Antibody variants against a DUF1871 domain-containing protein

A tyrosine near the end of a helix marks this site, with small nonpolar residues and several acidic side chains around it. The target is a DUF1871 domain-containing protein from Bacilli, possibly a single domain of it, and the binder is an antibody Fv.

Target sequence: MNQMDNIEMNQKCVHLLEQWDPFSYGTDSYSTETADVVAALQNIDDPTTLAKVIQRVYEYSFEQWIPFEQCVAIAYKLIAVKFEAKCII

Starting design: VH: EVQLVESGGGLVQPKGSLKLSCAASGFTSDDYIMNWVRQAPGKGLEWVARIRDKSKNYATYYADSVKDRFTISRDDSQSMLYLQMNNLKTEDTAMYYCVRHPAGIYFWFSGGGVDYWGQGTLVTVSA VL: DIQMTQSTSSLSASLGDRVTISCRASQDVRDFLNWYQQKPDGTVKVLIYYASKLDSGVPSRFSGSGSGTDYSLTISNLEQEDIATYFCQQVRISSSTFGGGTKLEIK

This is the structural model for those sequences.
Amino acid sequence: MNQMDNIEMNQKCVHLLEQWDPFSYGTDSYSTETADVVAALQNIDDPTTLAKVIQRVYEYSFEQWIPFEQCVAIAYKLIAVKFEAKCII
Amino acid sequence: EVQLVESGGGLVQPKGSLKLSCAASGFTSDDYIMNWVRQAPGKGLEWVARIRDKSKNYATYYADSVKDRFTISRDDSQSMLYLQMNNLKTEDTAMYYCVRHPAGIYFWFSGGGVDYWGQGTLVTVSA
Amino acid sequence: DIQMTQSTSSLSASLGDRVTISCRASQDVRDFLNWYQQKPDGTVKVLIYYASKLDSGVPSRFSGSGSGTDYSLTISNLEQEDIATYFCQQVRISSSTFGGGTKLEIK
């Protein structure tokens, strides 16, 4: 049950990050970045901490940084998915 | 284990050409950024060229000192990195290192090193 | 391009000392800064990633600190094997420039 919930959580989070498309490069342009963020999400429950990671991940790949408030907005959506998965017993 | 082995260095006259090779093993090369870094005798390290991983369409970047003379390329099916050096100058004399960098950075936040350096190959440009 | 400056090119210290090597960037590198050790035989190893993260297997006497444009590598309790030249590198942008290096010698 929890193993299946984690797979579903990861798939939902990948989808959210692909659709986010913060630089308008298209949804297929972020495979490395989505993998990095989903891996970080496994061990981060704090949206502000996750937002800092998101900003650095995208900055490393694209040499452009995303304003922190946008990173916080997507971080809250990802944490909400994670907490939804935790509530399923 | 990760190994990077450079070859193709040697003695060449000014305006000549050389092609350096780096054989990579122990990792899936198309997931990594590859670089050439050089060190002239008695001098510091100088980044020369970078080629991005497959997810970034193998985009290339060059130091101003080598632009239009050097070409970085890779063949992921053979796990090879290359540096074609044309119109060589005496200031290109250096040890040339093949360097692997990660395409992503999550491992920096969780720890663990993923940078690997080869042993280098010496290029001497002398009249 | 981002210029990296290591203002001290050579440094002498005694075994057991604490030494600090400085690196300054011409613009904010946002902690995308690595530290490297080059041994006298020419071999190069990464010590520090992301300004302060130790590479696997690097002794804890090495530490990295700083932010923005000013970064430091500190070696506490200096040992004979620490004789080397130390380089910083910014990795914020693809033109990933190095500092000029700081050669560490034991008195």

All structures are computed, and each mutation's effect is inferred from the modelled interface, not measured. Numbering is sequential along each chain. Binder residues are marked heavy or light, and unmarked residues belong to the target.

At the start, that tyrosine, Y60, meets heavy CDR-H3 and light F32, while heavy CDR-H2 and the light chain reach the acidic E33, E59 and E63. Each variant is built on the template, the best design so far.

The first variant changes heavy R to M at position 52, A to K at 103 and I to L at 105. Basically, the trio pushes predicted binding far downward. Heavy R52, in CDR-H2, hydrogen bonds to the S61 backbone, which methionine's side chain cannot do. In CDR-H3, heavy A103 only grazes the target, while heavy I105 rests on R56, V57 and Y60. No reliable pose emerges, so the cause stays open.

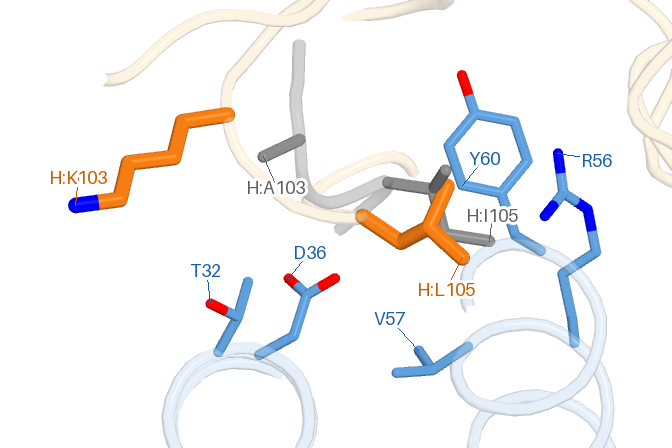
Heavy I to L at 105 and A to K at 103 near T32, D36, R56, V57 and Y60, with old side chains gray, new ones orange and target residues blue. Only one of the repeated predictions is pictured each time, with dashes for its possible hydrogen bonds; the text follows the consensus of the predictions, so the two can differ.

In the presence of heavy I to Y at position 105, light I to S at 93 and light S to W at 94, predicted binding appears diminished. Tyrosine may crowd the spot isoleucine fills, and tryptophan removes the CDR-L3 hydroxyl available to E63. Both are guesses, since the complex does not settle into a dependable arrangement.

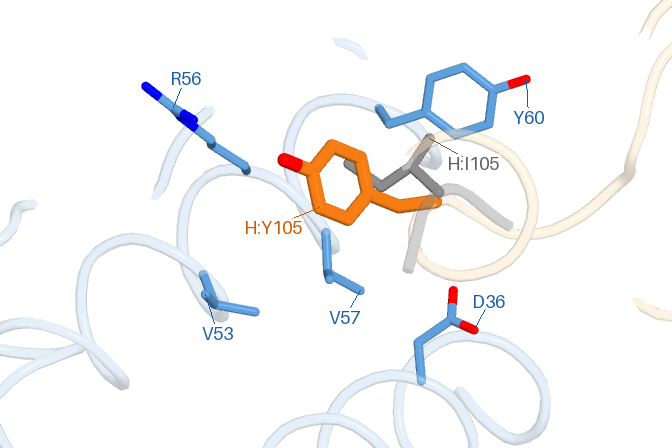
Heavy I to Y at 105 beside D36, V53, R56, V57 and Y60.

The variant with heavy Y to H at position 106 is predicted to engage the target about as strongly as the template. Tyrosine lies against D36, A39 and A40, whereas the smaller histidine just brushes D36. Heavy W108 moves from Y60 to V53 and heavy F109 picks up A40, which may compensate.

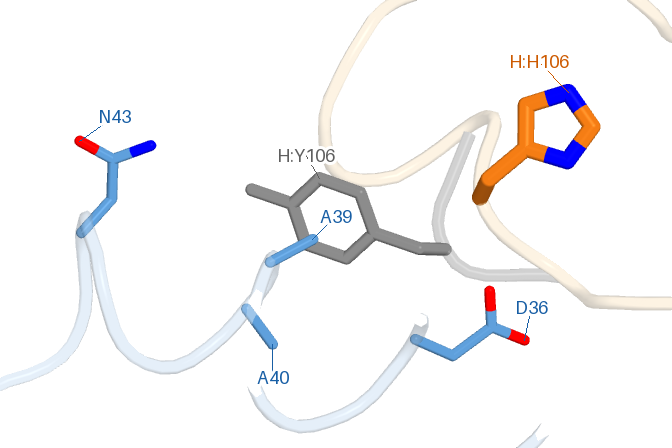
Heavy Y to H at 106 with D36, A39, A40 and N43.

The binder with heavy I to M at position 105 roughly matches the template in the model. Methionine keeps the backbone hydrogen bond to D36 and the packing on R56, V57 and Y60, so a flexible nonpolar chain seems adequate, although heavy Y106 and W108 lose some packing.

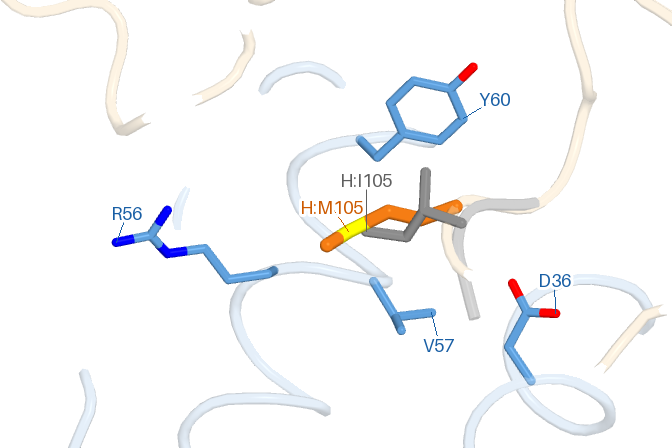
Heavy I to M at 105 among D36, R56, V57 and Y60.

Flagging heavy Y to W at position 106: predicted binding is probably indistinguishable from the template's. The larger ring trades A39 for V53, and the backbone gains a hydrogen bond to D36. This position seems tolerant of ring size.

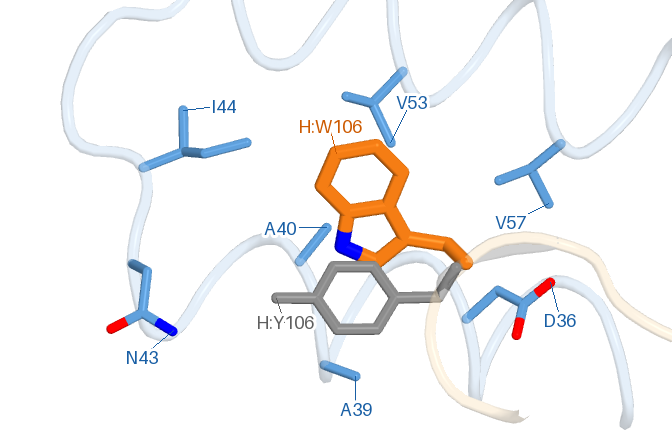
Heavy Y to W at 106 with D36, A39, A40, V53, V57 and nearby residues.

Heavy R to Y at position 52, light R to T at 30 and light S to K at 94 together push computed binding sharply downward. Light R30, in CDR-L1, hydrogen bonds to Q55 and forms a salt bridge with E59 that threonine cannot replace. The side chains bonding to S61 and E63 also change, and with no trustworthy pose these possible costs cannot be separated.

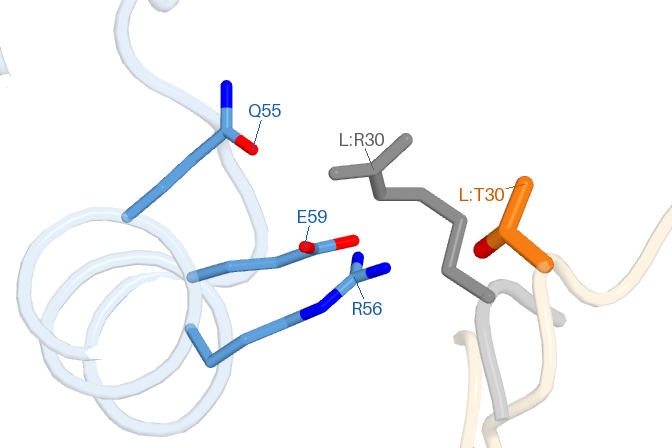
Light R to T at 30 near Q55, R56 and E59, with the variant laid onto the earlier pose.

With light V to Y at position 91, modelled binding appears essentially unaffected. Valine in this CDR-L3 position hardly reaches Y60, and tyrosine packs against it, but the added contact brings no evident benefit. The starting design remains the template.

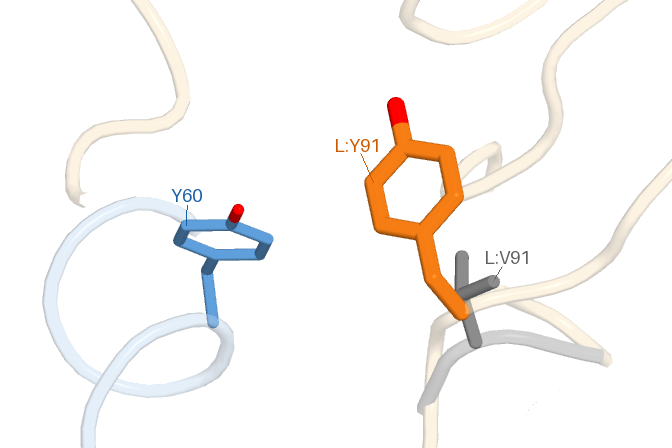
Light V to Y at 91 next to Y60.

The variant with heavy H to Y at position 101, light D to E at 55 and light R to H at 92 is predicted to engage the target more strongly than the template. The contacts do not explain why. None of the new residues touches the target steadily, light 92 gives up its salt bridge with E59, and heavy S55 loses its hydrogen bond to T32. All three mutations carry forward.

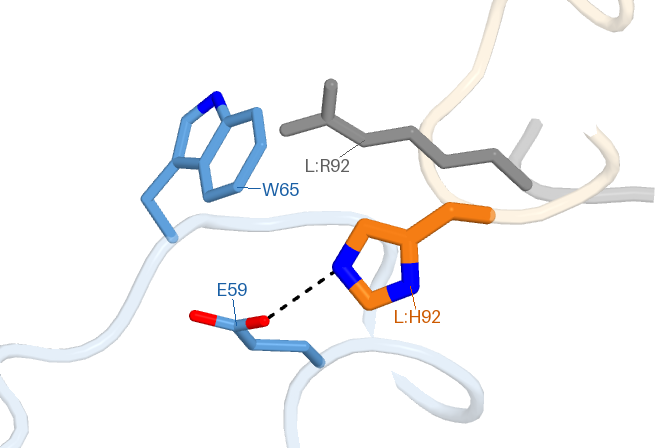
Light R to H at 92 near E59 and W65.

The binder with heavy W to I at position 108, heavy F to W at 109 and light I to T at 93 falls far short of the template in the prediction. In the template, these heavy residues make little contact, while light I93 leans on E63. Reshaping CDR-H3 or shrinking that light side chain could matter, but the pose is too uncertain to tell.

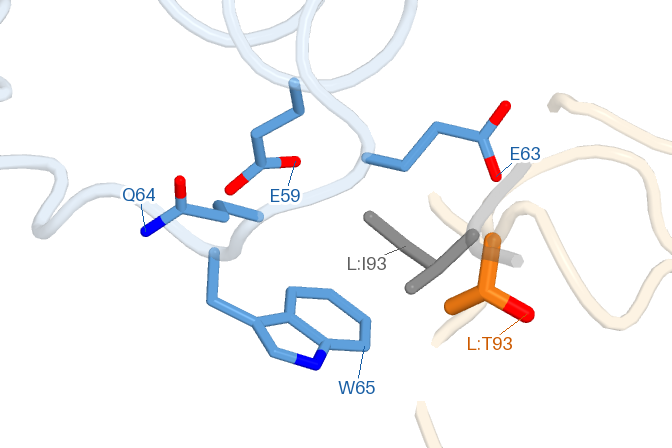
Light I to T at 93 near E59, E63, Q64 and W65, with the variant laid onto the earlier pose.

Flagging heavy R to Y at position 52, light Y to E at 50 and light I to Y at 93: probably much looser than the template, as modelled. The S61 hydrogen bond disappears, light 50 loses its faint touch on R56, and light 93 moves from E63 to W65. The pose shifts, with heavy K56 leaving E33 for D36. Heavy R52 may help hold the orientation, though it is not changed alone.

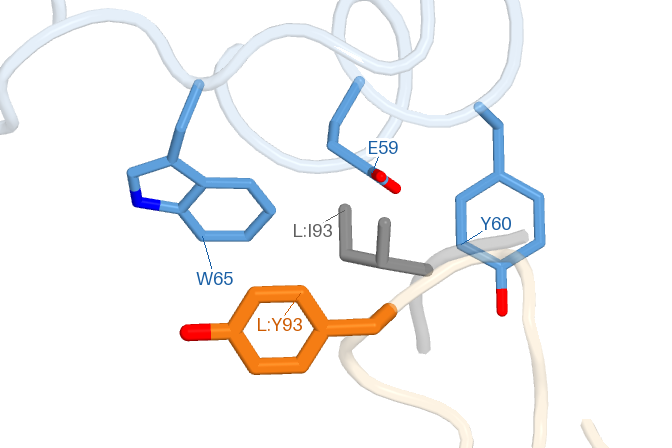
Light I to Y at 93 near E59, Y60 and W65, with the old binder laid onto the new pose.

Basically, heavy I to Y at position 33, A to K at 103 and I to L at 105 push predicted binding upward. Lysine reaches T32, which alanine does not. Leucine keeps V57 and Y60 and adds a backbone hydrogen bond to D36, while the CDR-H1 tyrosine has no steady contact. Nearby, heavy Y106 gains V57 and heavy W108 gains A35, suggesting a better seated loop. This becomes the template. The same mutations at heavy 103 and 105 appear in the first variant, which casts suspicion on its loss of heavy R52, although the backgrounds differ.

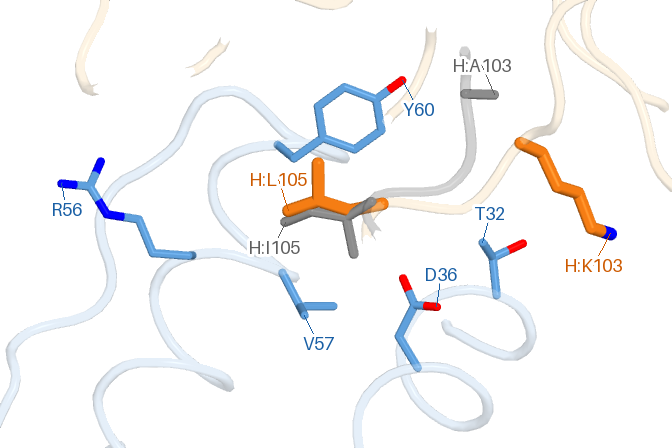
Heavy I to L at 105 and A to K at 103 with T32, D36, R56, V57 and Y60.

In the presence of heavy F to E at position 107, light H to R at 92 and light S to T at 94, predicted binding appears greatly diminished. Phenylalanine packs on A39, but glutamate finds no steady partner, plausibly because it suits neither that nonpolar patch nor the nearby D36. Heavy K103 and Y106 also lose packing. Arginine regains E59, and threonine keeps the hydrogen bonds to E63.

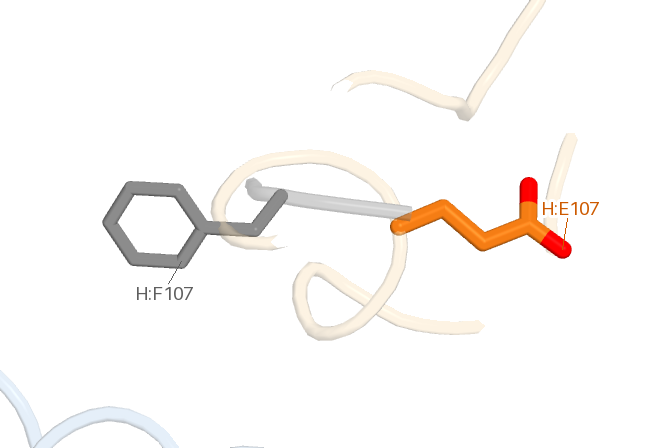
Heavy F to E at 107, with the old binder laid onto the new pose and no target residue close enough to draw.

The variant with only light H to R at position 92 is predicted to engage the target more strongly than the template. Histidine merely skims E63, whereas the longer, positively charged arginine restores the salt bridge to E59, the likely source of the gain. This becomes the template. The earlier improvement that accompanied histidine therefore probably comes from heavy Y101, light E55 or both.

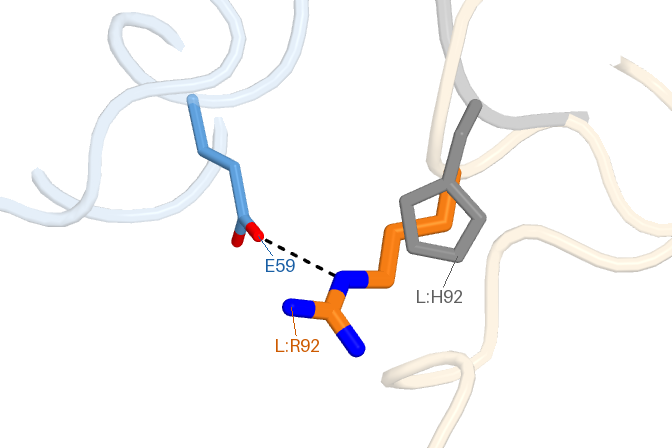
Light H to R at 92 beside E59, with the old binder laid onto the new pose.

The binder with heavy N to S at position 57, heavy F to E at 107 and light S to T at 94 underperforms the template by a wide computed margin. Heavy 57 has no steady contact either way, and light 94 still bonds to E63. Glutamate forfeits heavy F107's packing on A35 and A39 and its backbone hydrogen bond to D36. Heavy R52 also loses a salt bridge with E63.

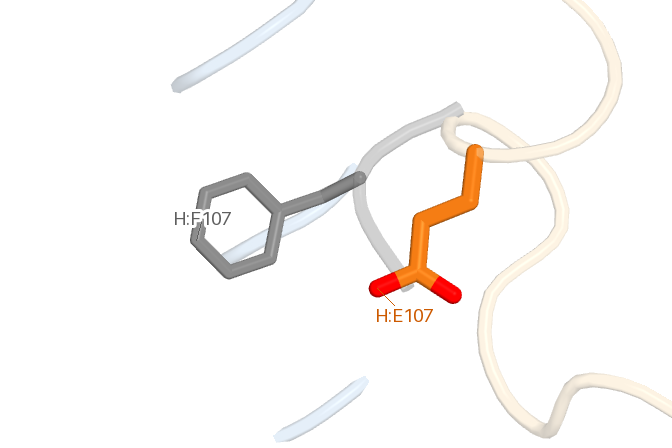
Heavy F to E at 107, with the old binder laid onto the new pose and no target residue within drawing range.

Flagging heavy S to T at position 110, light V to F at 91 and light S to T at 94: probably far looser than the template in the model. Heavy 110 stays off the target, phenylalanine packs on Y60 and light T94 keeps E63, yet heavy S55 and W108 lose their hydrogen bonds to T32. The local contacts offer no clear cause. Light T94 recurs in three large declines, so the earlier ones cannot be pinned on heavy E107 alone.

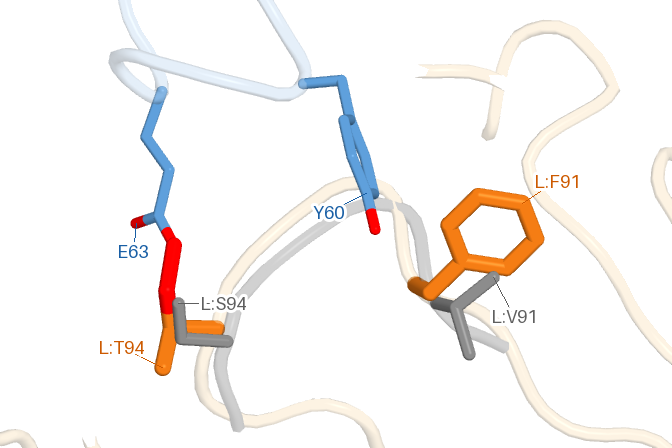
Light S to T at 94 and V to F at 91 with Y60 and E63.

Heavy P to A at position 102, heavy Y to R at 106 and light Y to L at 50 drive predicted binding steeply downward. Alanine keeps the backbone hydrogen bond to Y60 but may loosen the loop. Arginine gains a salt bridge with D36 and packs on A39, but abandons A40, V53 and V57, and heavy F107 loses its hold too. In CDR-L2, leucine lacks tyrosine's hydrogen bond to R56. The new charge pair apparently cannot offset these losses.

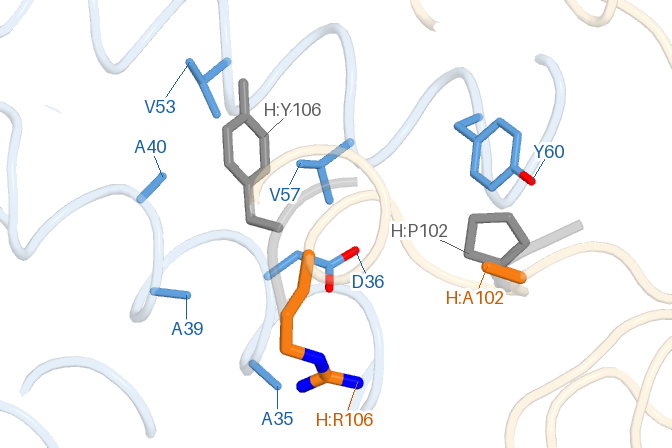
Heavy Y to R at 106 and P to A at 102 with A35, D36, A39, A40, V53, V57 and Y60.

The best design overall is the variant that restores light R92. It differs from the start by heavy Y33, Y101, K103 and L105 and light E55. It is predicted to bind far better than the start, with moderate confidence in the interface.

Final design: VH: EVQLVESGGGLVQPKGSLKLSCAASGFTSDDYYMNWVRQAPGKGLEWVARIRDKSKNYATYYADSVKDRFTISRDDSQSMLYLQMNNLKTEDTAMYYCVRYPKGLYFWFSGGGVDYWGQGTLVTVSA VL: DIQMTQSTSSLSASLGDRVTISCRASQDVRDFLNWYQQKPDGTVKVLIYYASKLESGVPSRFSGSGSGTDYSLTISNLEQEDIATYFCQQVRISSSTFGGGTKLEIK

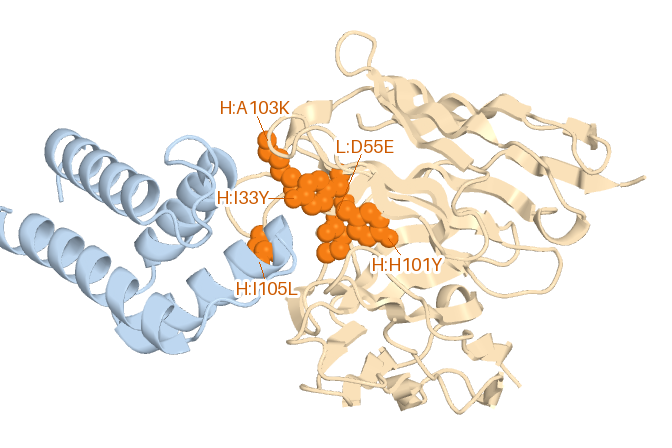
The whole final complex, with the target pale blue, the binder pale orange and side chains that differ from the start as orange spheres.

The predictions favor a nonpolar CDR-H3 face over A35, A39, A40, V53, V57 and Y60, with its backbone bonded to D36. That means an aliphatic side chain at heavy 105 and rings at heavy 106 through 108, while heavy Y33 and light F32 flank Y60. Around this core, they favor positive charges facing the acids: heavy K56 for E33, heavy R52 for E63 and the S61 backbone, and light R30 and R92 for E59. Only light R92 has its benefit isolated. Light Y50 and S94 supply hydrogen bonds to R56 and E63.

The predictions discourage replacing heavy R52 or light S94, or putting a charge at heavy 106 or 107, though all that evidence comes from combined mutations. Enlarging the ring at heavy 106 or adding one at light 91 brings no predicted gain on its own.